Client: Two sequences to start from.
Target, an SRPBCC family protein: MGPVSFTYSSTVPAPIDKVFALISNPARMPEWLPRCVDVKATTHDKSPGKGARYKLTFQRDVHQHESVIEIIDFSPPHTFGWVEIYHRAGSKTFFGLGFEGGSTKVTFKHIWVPNGFRSWLNGQFYRRRNAHRMFDGLINNLRKALIR
Starting binder, a 94-residue minibinder: DDDDDDDFFDFFFDEEENKEFSKLMDKMEKQFEKEYTELLKKFKELAKKNPHFNPKEFKKQIAKELQQLVDIFFEQLLELDELLDEKEKEKEEQ

Predicted structure:
């Protein structure tokens, strides 16, 4: 099966530099990335940027999920992205920021490789819907964090 | 084969939607398995009766028949997805 991707965009009423500073710093991910409760750097003495690795912890009720990511795109103030490592799917996540009249257009893109036909169908419909809900939550958190 | 790697997006599931998609996916898998088994039986009988039976052509014919089934399943998933979108829109208007 080939890669599957989905893309969502929305506008945040904040300057692009403020949006980028928040989303491109992994230590701040619990402030805006829904369900993210902890972030730990796993590459010694490495500033945020391409090649730096982090362990993200997500939680819903009593269930936790850990993901190790490596930054693969870091181009201030426009793009930030990572790949999930030590994971069979090897999913990639990208944030693209654009100017929009004093506000910022935030574009989220997620790419992954299904492991079979059921996984591919699930990705086209069910997983896409879940990702849309996550994106809506993310945008709401960005608005709350950046509008003061 | 179930993916042993949990996905962070699973944390954002809607229980009702999950049930609807799972039911349709389970039906589709069962129907796919049934059709594949029936096709294999049919072509095994053809192989017994025809000394010039070509396994390569058999595989092509199976793939074609199963692709038609896949197309039907995709249309059903599209319909469910549109129905769920309509339900979400109705909730937002309330």
């Amino acid at each position: 099966m080939g890669p599957v991707s989905f893309t969502y965009s929305s506008t945040v009423p904040a300057p692009i530099d403020k949006v980028f500073a928040l989303i491109s710093n992994p230590a701040r991910m619990p402030e805006w990335l829904p369900r993210c409760v902890d972030v730990k750097a796993t590459t010694h003495d490495k500033s945020p940027g391409k090649g730096a690795r982090y362990k993200l912890t997500f939680q819903r009720d009593v269930h936790q999920h850990e993901s190790v990511i490596e930054i693969i795109d870091f181009s201030p103030p426009h793009t930030f992205g990572w790949v999930e490592i030590y994971h069979r799917a090897g999913s990639k996540t990208f944030f693209g920021l654009g100017f929009e009249g004093g506000s910022t257009k935030v574009t989220f893109k997620h790419i992954w490789v299904p492991n079979g036909f059921r996984s591919w169908l699930n990705g086209q419909f069910y997983r896409r819907r879940n990702a849309h809900r996550m994106f809506d939550g993310l945008i709401n958190n960005l608005r709350k964090a950046l509008i003061r | 084969d179930d993916d042993d790697d949990d996905d962070f997006f699973d944390f954002f599931f809607d229980e009702e939607e999950n049930k609807e998609f799972s039911k349709l996916m389970d039906k589709m898998e069962k129907q796919f398995e049934k059709e594949y088994t029936e096709l294999l039986k049919k072509f095994k009988e053809l192989a017994k009766k025809n000394p010039h039976f070509n396994p390569k052509e058999f595989k092509k014919q199976i793939a074609k028949e199963l692709q038609q089934l896949v197309d039907i399943f995709f249309e059903q998933l599209l319909e469910l997805d549109e129905l769920l979108d309509e339900k979400e829109k109705e909730k937002e208007e309330q």
Which part of the target does the binder face?

Consultant: Mostly a helical stretch of the target from F117 to R133, which mixes aromatics (F117, W120, F125, Y126) with many arginines (R118, R127, R128, R129, R133). Strand and loop residues such as F58, R60, H63, H65, E84 and H87 complete the site. The binder brings an acidic, phenylalanine-rich N-terminal loop and two helices. The structures are modelled, and every effect on binding I describe comes from a computed interface score, not from an experiment.

Client: Round 1 is D5S/D81W. What do those two residues do in the template?

Consultant: D5, in the loop, packs against the target's H87. D81, on helix 2, packs on F125 and forms a salt bridge and a backbone H-bond with R129. The pair is predicted to be damaging, so the template stays as it is. The model finds no reliable placement for the variant. One likely factor is that tryptophan cannot replace the charge D81 offers R129, though the two mutations are not separated.

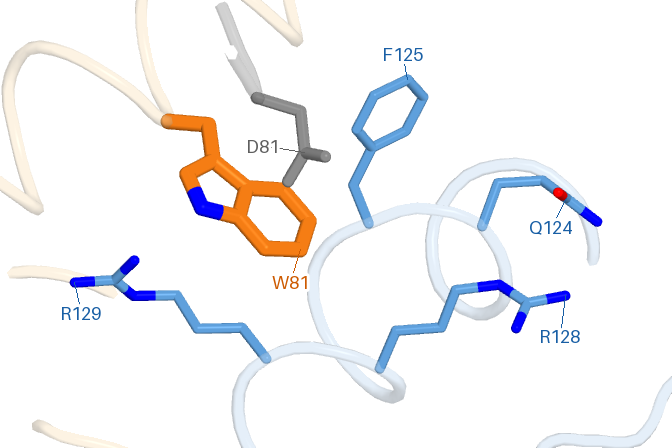
D81W beside the target's Q124, F125, R128 and R129, with the old side chain gray, the new one orange and the target blue. Here and below, any dashes link polar atoms that lie close in one sampled model; the discussion ignores those that don't recur across predictions.

Client: Round 2 is F8P/F21I. What is at stake?

Consultant: F8, in the loop, packs on the target's L33, F58 and M134; F21, on helix 1, packs on F125, Y126 and R129. The double mutant is predicted to bind more tightly and becomes the template. The pose shifts: P8 now rests on N115, and I21 keeps only F125. Elsewhere, S22 gains an H-bond to R118, M25 reaches F125 and M28 reaches L121. The gain probably comes from this resettling of helix 1 rather than from the new side chains' own contacts, which are fewer.

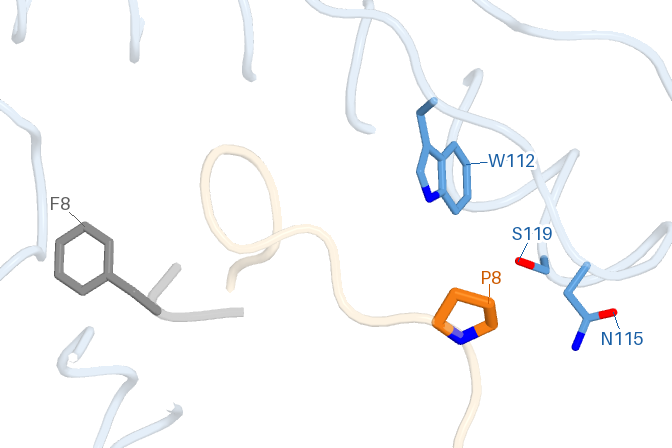
F8P near the target's W112, N115 and S119, with the old binder laid onto the new pose.

Client: Round 3 is F32L/L78I. What do those positions touch?

Consultant: F32, on helix 1, packs on the target's F117, and L78, on helix 2, lies against R128. Predicted binding is weaker, and the template is kept. No dependable pose emerges, so the new contacts are unknown. Leucine lacks the aromatic ring that F32 sets against F117, which may contribute.

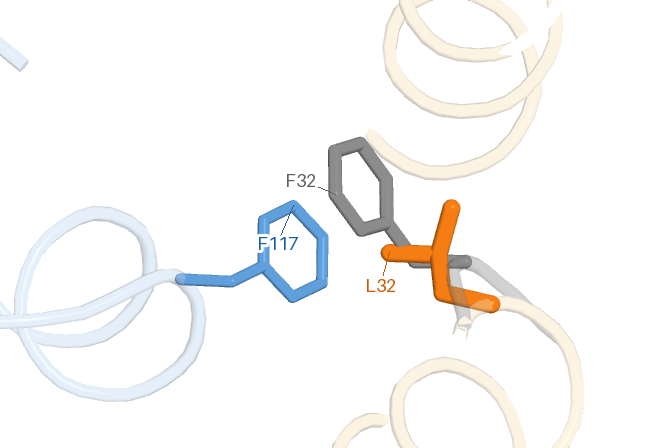
F32L facing the target's F117.

Client: Round 4 is D26Q/E29G, both on helix 1.

Consultant: D26 holds a salt bridge with the target's R118, while E29 packs on F117 and R118. Together the mutations bring a large predicted loss and are dropped. The model cannot place this variant reliably either. Glutamine is neutral and glycine has no side chain, so both probably give up hold on R118.

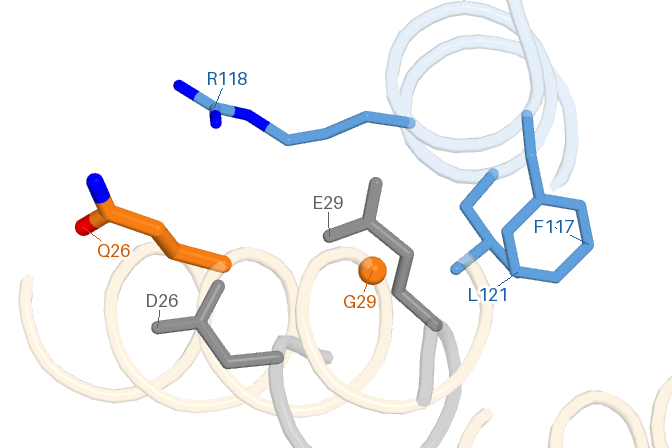
D26Q and E29G near the target's F117, R118 and L121.

Client: Round 5 changes four residues: E15K/I21G/F73Y/D81N.

Consultant: E15 makes only slight contact with the target's R35, R60, Y126 and N130. I21 packs on F125, F73 on F117, and D81 on F125 and R129, with a salt bridge to R129. The set is predicted to be severely damaging, and the template does not change. Again there is no trustworthy pose. A plausible reason is charge, since K15 adds a positive group near arginines and N81 removes a negative one, but no single mutation can be blamed.

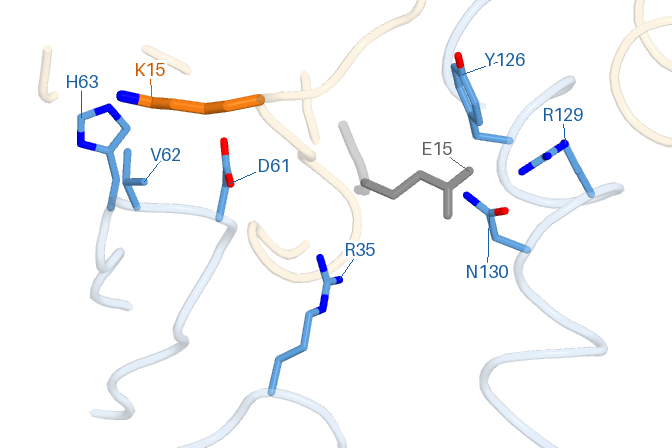
E15K among the target's R35, D61, V62, H63, Y126, R129 and N130, laid onto the earlier design's pose.

Client: Round 6 is a single mutation, E17F.

Consultant: E17, on helix 1, packs on the target's Y126. In this template, the phenylalanine is predicted to bind much more weakly, so E17 stays. With no reliable pose, the contacts offer no explanation.

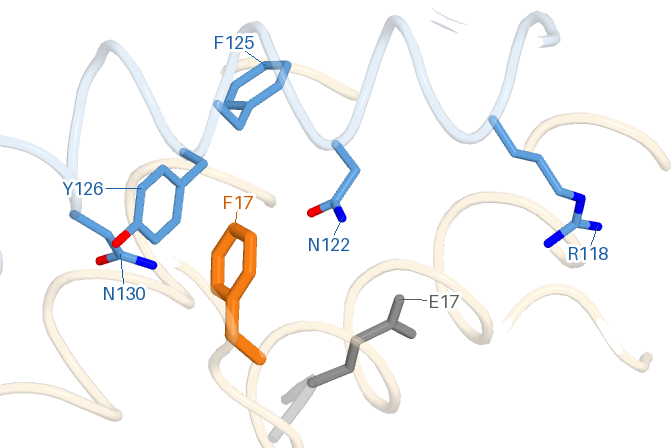
E17F near the target's R118, N122, F125, Y126 and N130.

Client: Round 7 is F13D/E29N. What do F13 and E29 contribute?

Consultant: F13, in the loop, packs on the target's F108, H110, A131 and M134, and its backbone H-bonds to N130. E29 packs on F117 and R118. The pair is predicted to be advantageous and is carried forward. D13 forms a salt bridge with R60 and an H-bond to N130; N29 keeps its packing and adds an H-bond to the backbone of R118. The likely reason is that both polar side chains find partners, though their shares cannot be split.

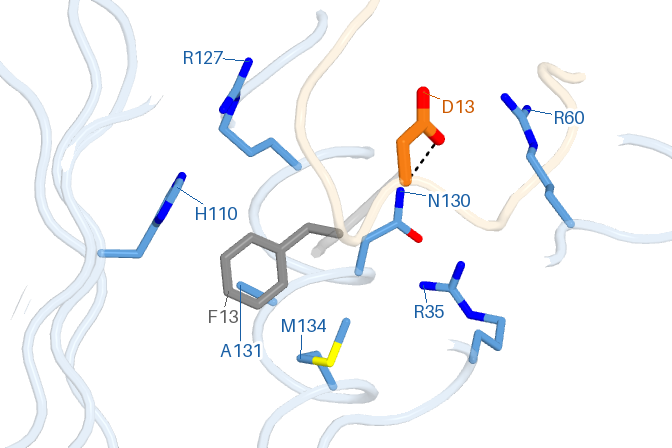
F13D with the target's R35, R60, H110, R127, N130, A131 and M134.

Client: Round 8 is E15D, which keeps the charge but shortens the side chain.

Consultant: In the current template, E15 packs on the target's Y126 and has salt bridges with R129 and R133. Aspartate is predicted to be damaging here, and E15 remains. D15 makes only a glancing contact with R60. The shorter acid probably cannot reach the two arginines.

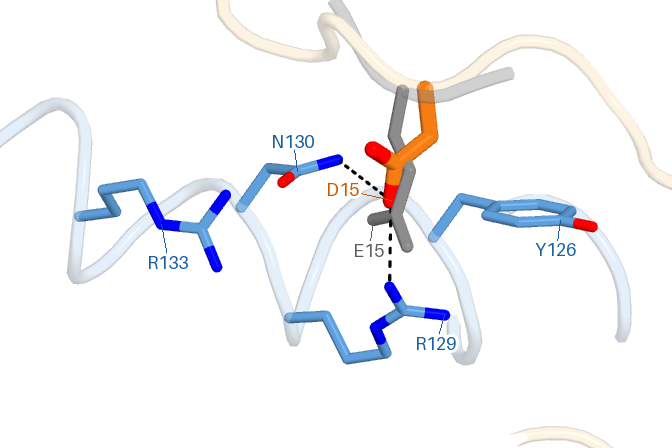
E15D near the target's Y126, R129, N130 and R133.

Client: Round 9 is D7N/F32Y.

Consultant: D7, in the loop, H-bonds to the target's S119, and F32 packs on F117. The combination shows a predicted loss and is not adopted. Y32 still packs on F117, but N7 holds no lasting contact with the target, and E15 no longer packs on Y126. The missing S119 bond may matter.

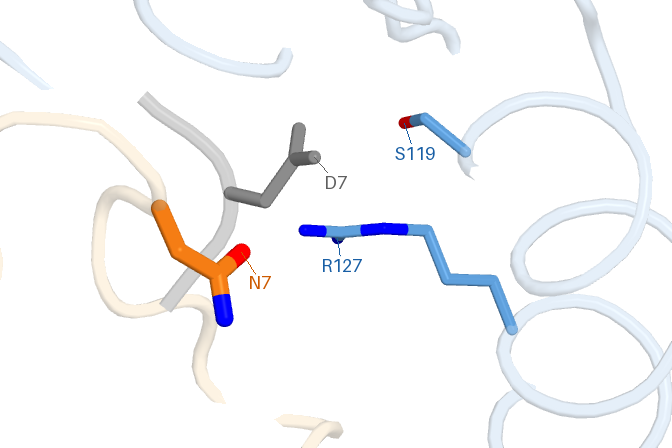
D7N near the target's S119 and R127.

Client: Round 10 uses the same two mutations plus two more: D7N/D10F/F11Q/F32Y.

Consultant: D10 packs on the target's R127 and forms a salt bridge with it; F11 packs on F58, W82, T93 and M134. D7 and F32 are as before. This time predicted binding is stronger, and all four mutations enter the template. F10 packs on H110 and M134, Q11 packs on R60 and H-bonds to it, and Y32 keeps F117. N7 now packs on S91, and its backbone H-bonds to R127. Compared with round 9, adding D10F and F11Q together turns a loss into a gain, perhaps because the loop finds new partners.

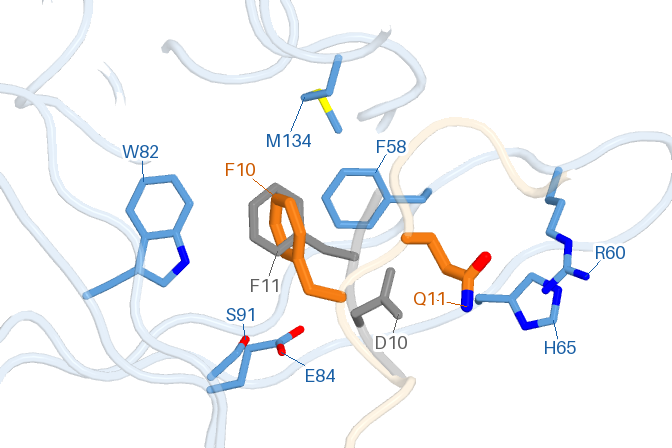
D10F and F11Q among the target's F58, R60, H65, W82, E84, S91 and M134.

Client: Round 11 returns to E17F, now in the updated template.

Consultant: E17 still packs on the target's Y126. Here the mutation is predicted to bind more tightly, the reverse of round 6, and F17 joins the template. Yet F17 itself has no stable target contact. The pose shifts: D5 packs on N122 and N7 H-bonds to H65, while E15 loses its salt bridges with R129 and R133. The contacts do not clearly explain the gain; it seems to depend on the surrounding sequence.

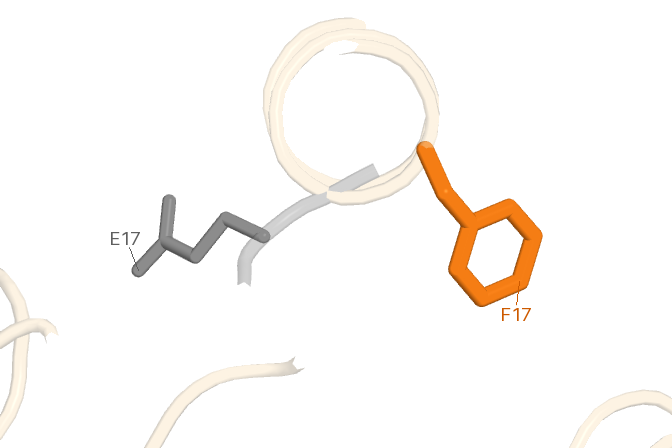
E17F with the old binder laid onto the new pose; no target residue is close enough to be drawn.

Client: Round 12 is F12W/L77I.

Consultant: F12, in the loop, packs on the target's F125, Y126 and R129; L77, on helix 2, packs on L121 and F125. The pair is predicted to bind more weakly and is set aside. W12 only grazes R133, and I77 trades L121 for Q124. The larger tryptophan probably does not fit where F12 sat, although L77I may share the blame.

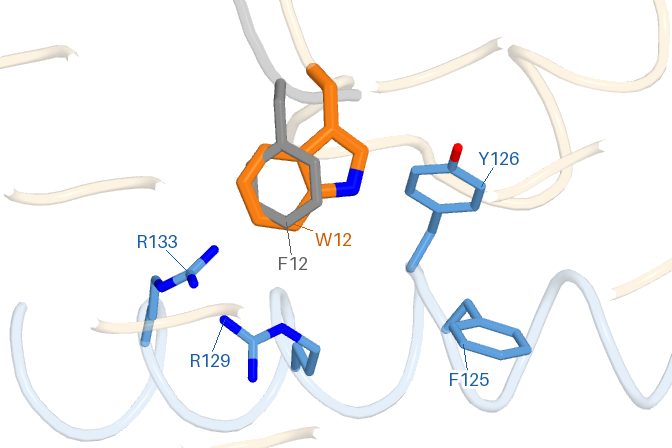
F12W near the target's F125, Y126, R129 and R133.

Client: Round 13 is D26L alone.

Consultant: D26 forms a salt bridge with the target's R118. Replacing it is predicted to be highly damaging, so D26 stays. L26 scarcely meets R118, and D4 loses its salt bridge with R127 as the pose shifts. Leucine has no charge to offer an arginine, the likeliest cause.

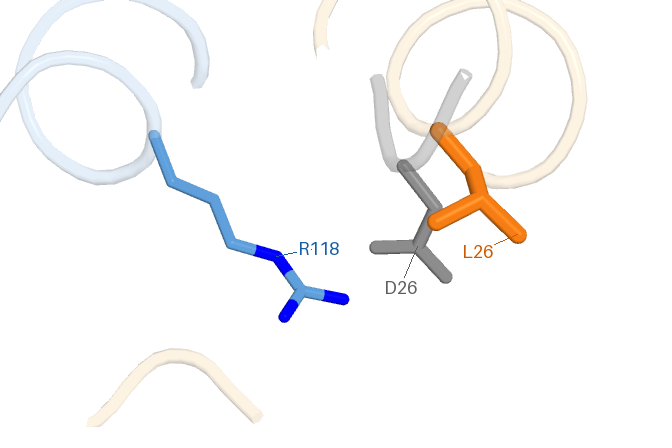
D26L beside the target's R118.

Client: Round 14 is D5S, this time without a partner.

Consultant: D5 now packs on the target's S119 and N122 and H-bonds to N122. Serine brings a predicted loss, and the template keeps D5. S5 has only a backbone H-bond to R60, and nearby N7 and P8 lose contacts with H65 and H63. The smaller side chain probably gives up the hold on N122.

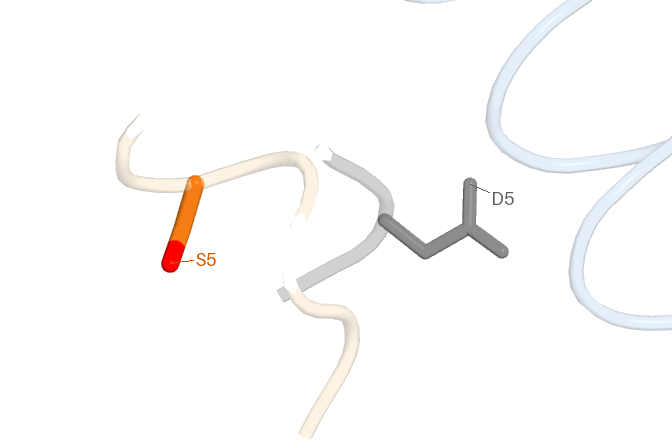
D5S with the old binder laid onto the new pose; no target residue is close enough to be drawn.

Client: Round 15 is D4H/Q11D.

Consultant: D4 packs on and H-bonds to the target's H87 and forms a salt bridge with R127, despite sitting close to the like-charged E84. Q11 packs on Y126, and its backbone H-bonds to R60. The double mutant is predicted to be strongly damaging and is rejected. D11 gains a salt bridge with R60, but H4 makes no lasting contact. Losing the acid that pairs with R127 may outweigh that gain.

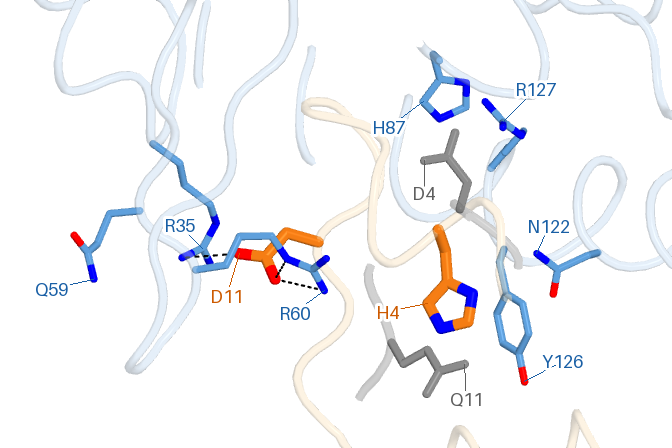
D4H and Q11D among the target's R35, Q59, R60, H87, N122, Y126 and R127.

Client: Round 16 is D2E/D85I.

Consultant: D2 barely reaches the target's H87, whereas D85, on helix 2, forms salt bridges with R129 and R133. A large loss is predicted, and the template stands. No pose is reliable, but isoleucine cannot pair with those arginines, so D85I is the likelier culprit.

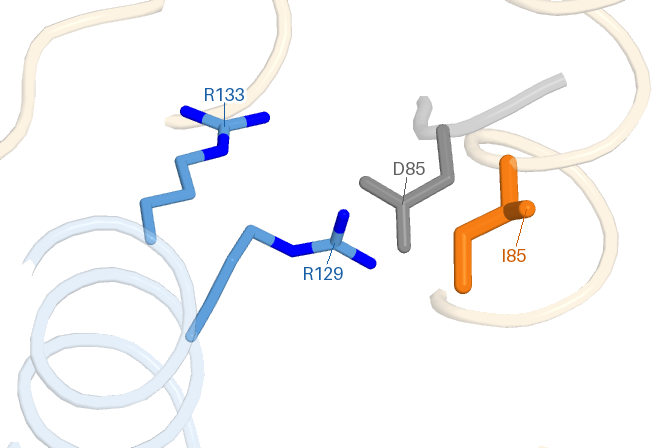
D85I facing the target's R129 and R133.

Client: Round 17 is F74Y, which adds just a hydroxyl group.

Consultant: F74, on helix 2, packs on the target's W120, Q124 and R128. Tyrosine is predicted to be damaging, and F74 is retained. Y74 keeps W120 and Q124 but loses R128, and N7 and P8 lose contacts in the loop. The added polarity may suit this packed spot poorly.

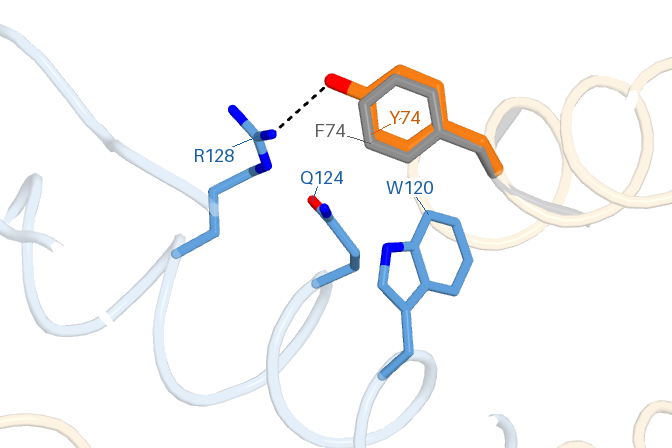
F74Y near the target's W120, Q124 and R128.

Client: Round 18 is Y32I/L80N/D81E/D85E.

Consultant: Y32 packs on the target's F117 and L80 on F125; D81 pairs with R129, and D85 with R129 and R133. Predicted binding is weaker, so none is adopted. I32 touches F117, L121 and F125, and E81 reaches both arginines, but E85 keeps only R133 and N80 has no lasting contact. Polar N80 in place of a greasy leucine is a plausible weak point, though the four are not separated.

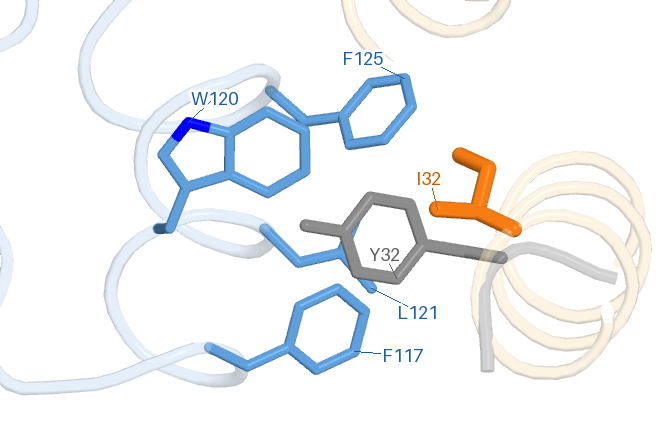
Y32I near the target's F117, W120, L121 and F125, with the old binder laid onto the new pose.

Client: Which design is best overall, and what does this target want?

Consultant: The round 11 template is the best, with a large predicted gain over the start.
Final binder: DDDDDDNPFFQFDDEEFNKEISKLMDKMNKQYEKEYTELLKKFKELAKKNPHFNPKEFKKQIAKELQQLVDIFFEQLLELDELLDEKEKEKEEQ

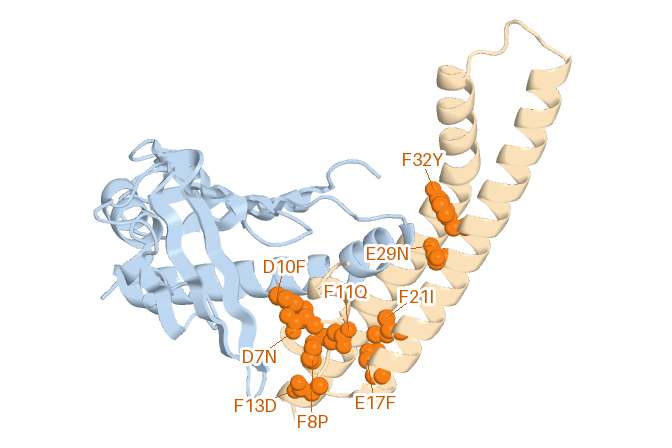
The whole final complex, target pale blue and binder pale orange, with side chains that differ from the start as orange spheres.

The predictions favor acids facing the target's arginines. D26 against R118 is the clearest case: leucine alone there is highly damaging. D4 with R127, D13 with R60, and D81, D85 and E88 with R129 or R133 follow the same pattern, though positions 4, 81 and 85 were tested only in combinations.

Between the charges, the helices need greasy or aromatic side chains: I21, M25, L77 and L80 around F125, Y32 and F73 on F117, and F74 on W120. At 74, even tyrosine costs binding. In the loop, D5 is worth keeping, F9 packs around R60 and H65, and F12 covers F125 and Y126.

The patterns to avoid are neutral replacements for arginine-facing acids and polar ones in the greasy patches. Context also matters: E17F reverses its effect between templates, so a mutation that fails once may merit another test after the loop changes.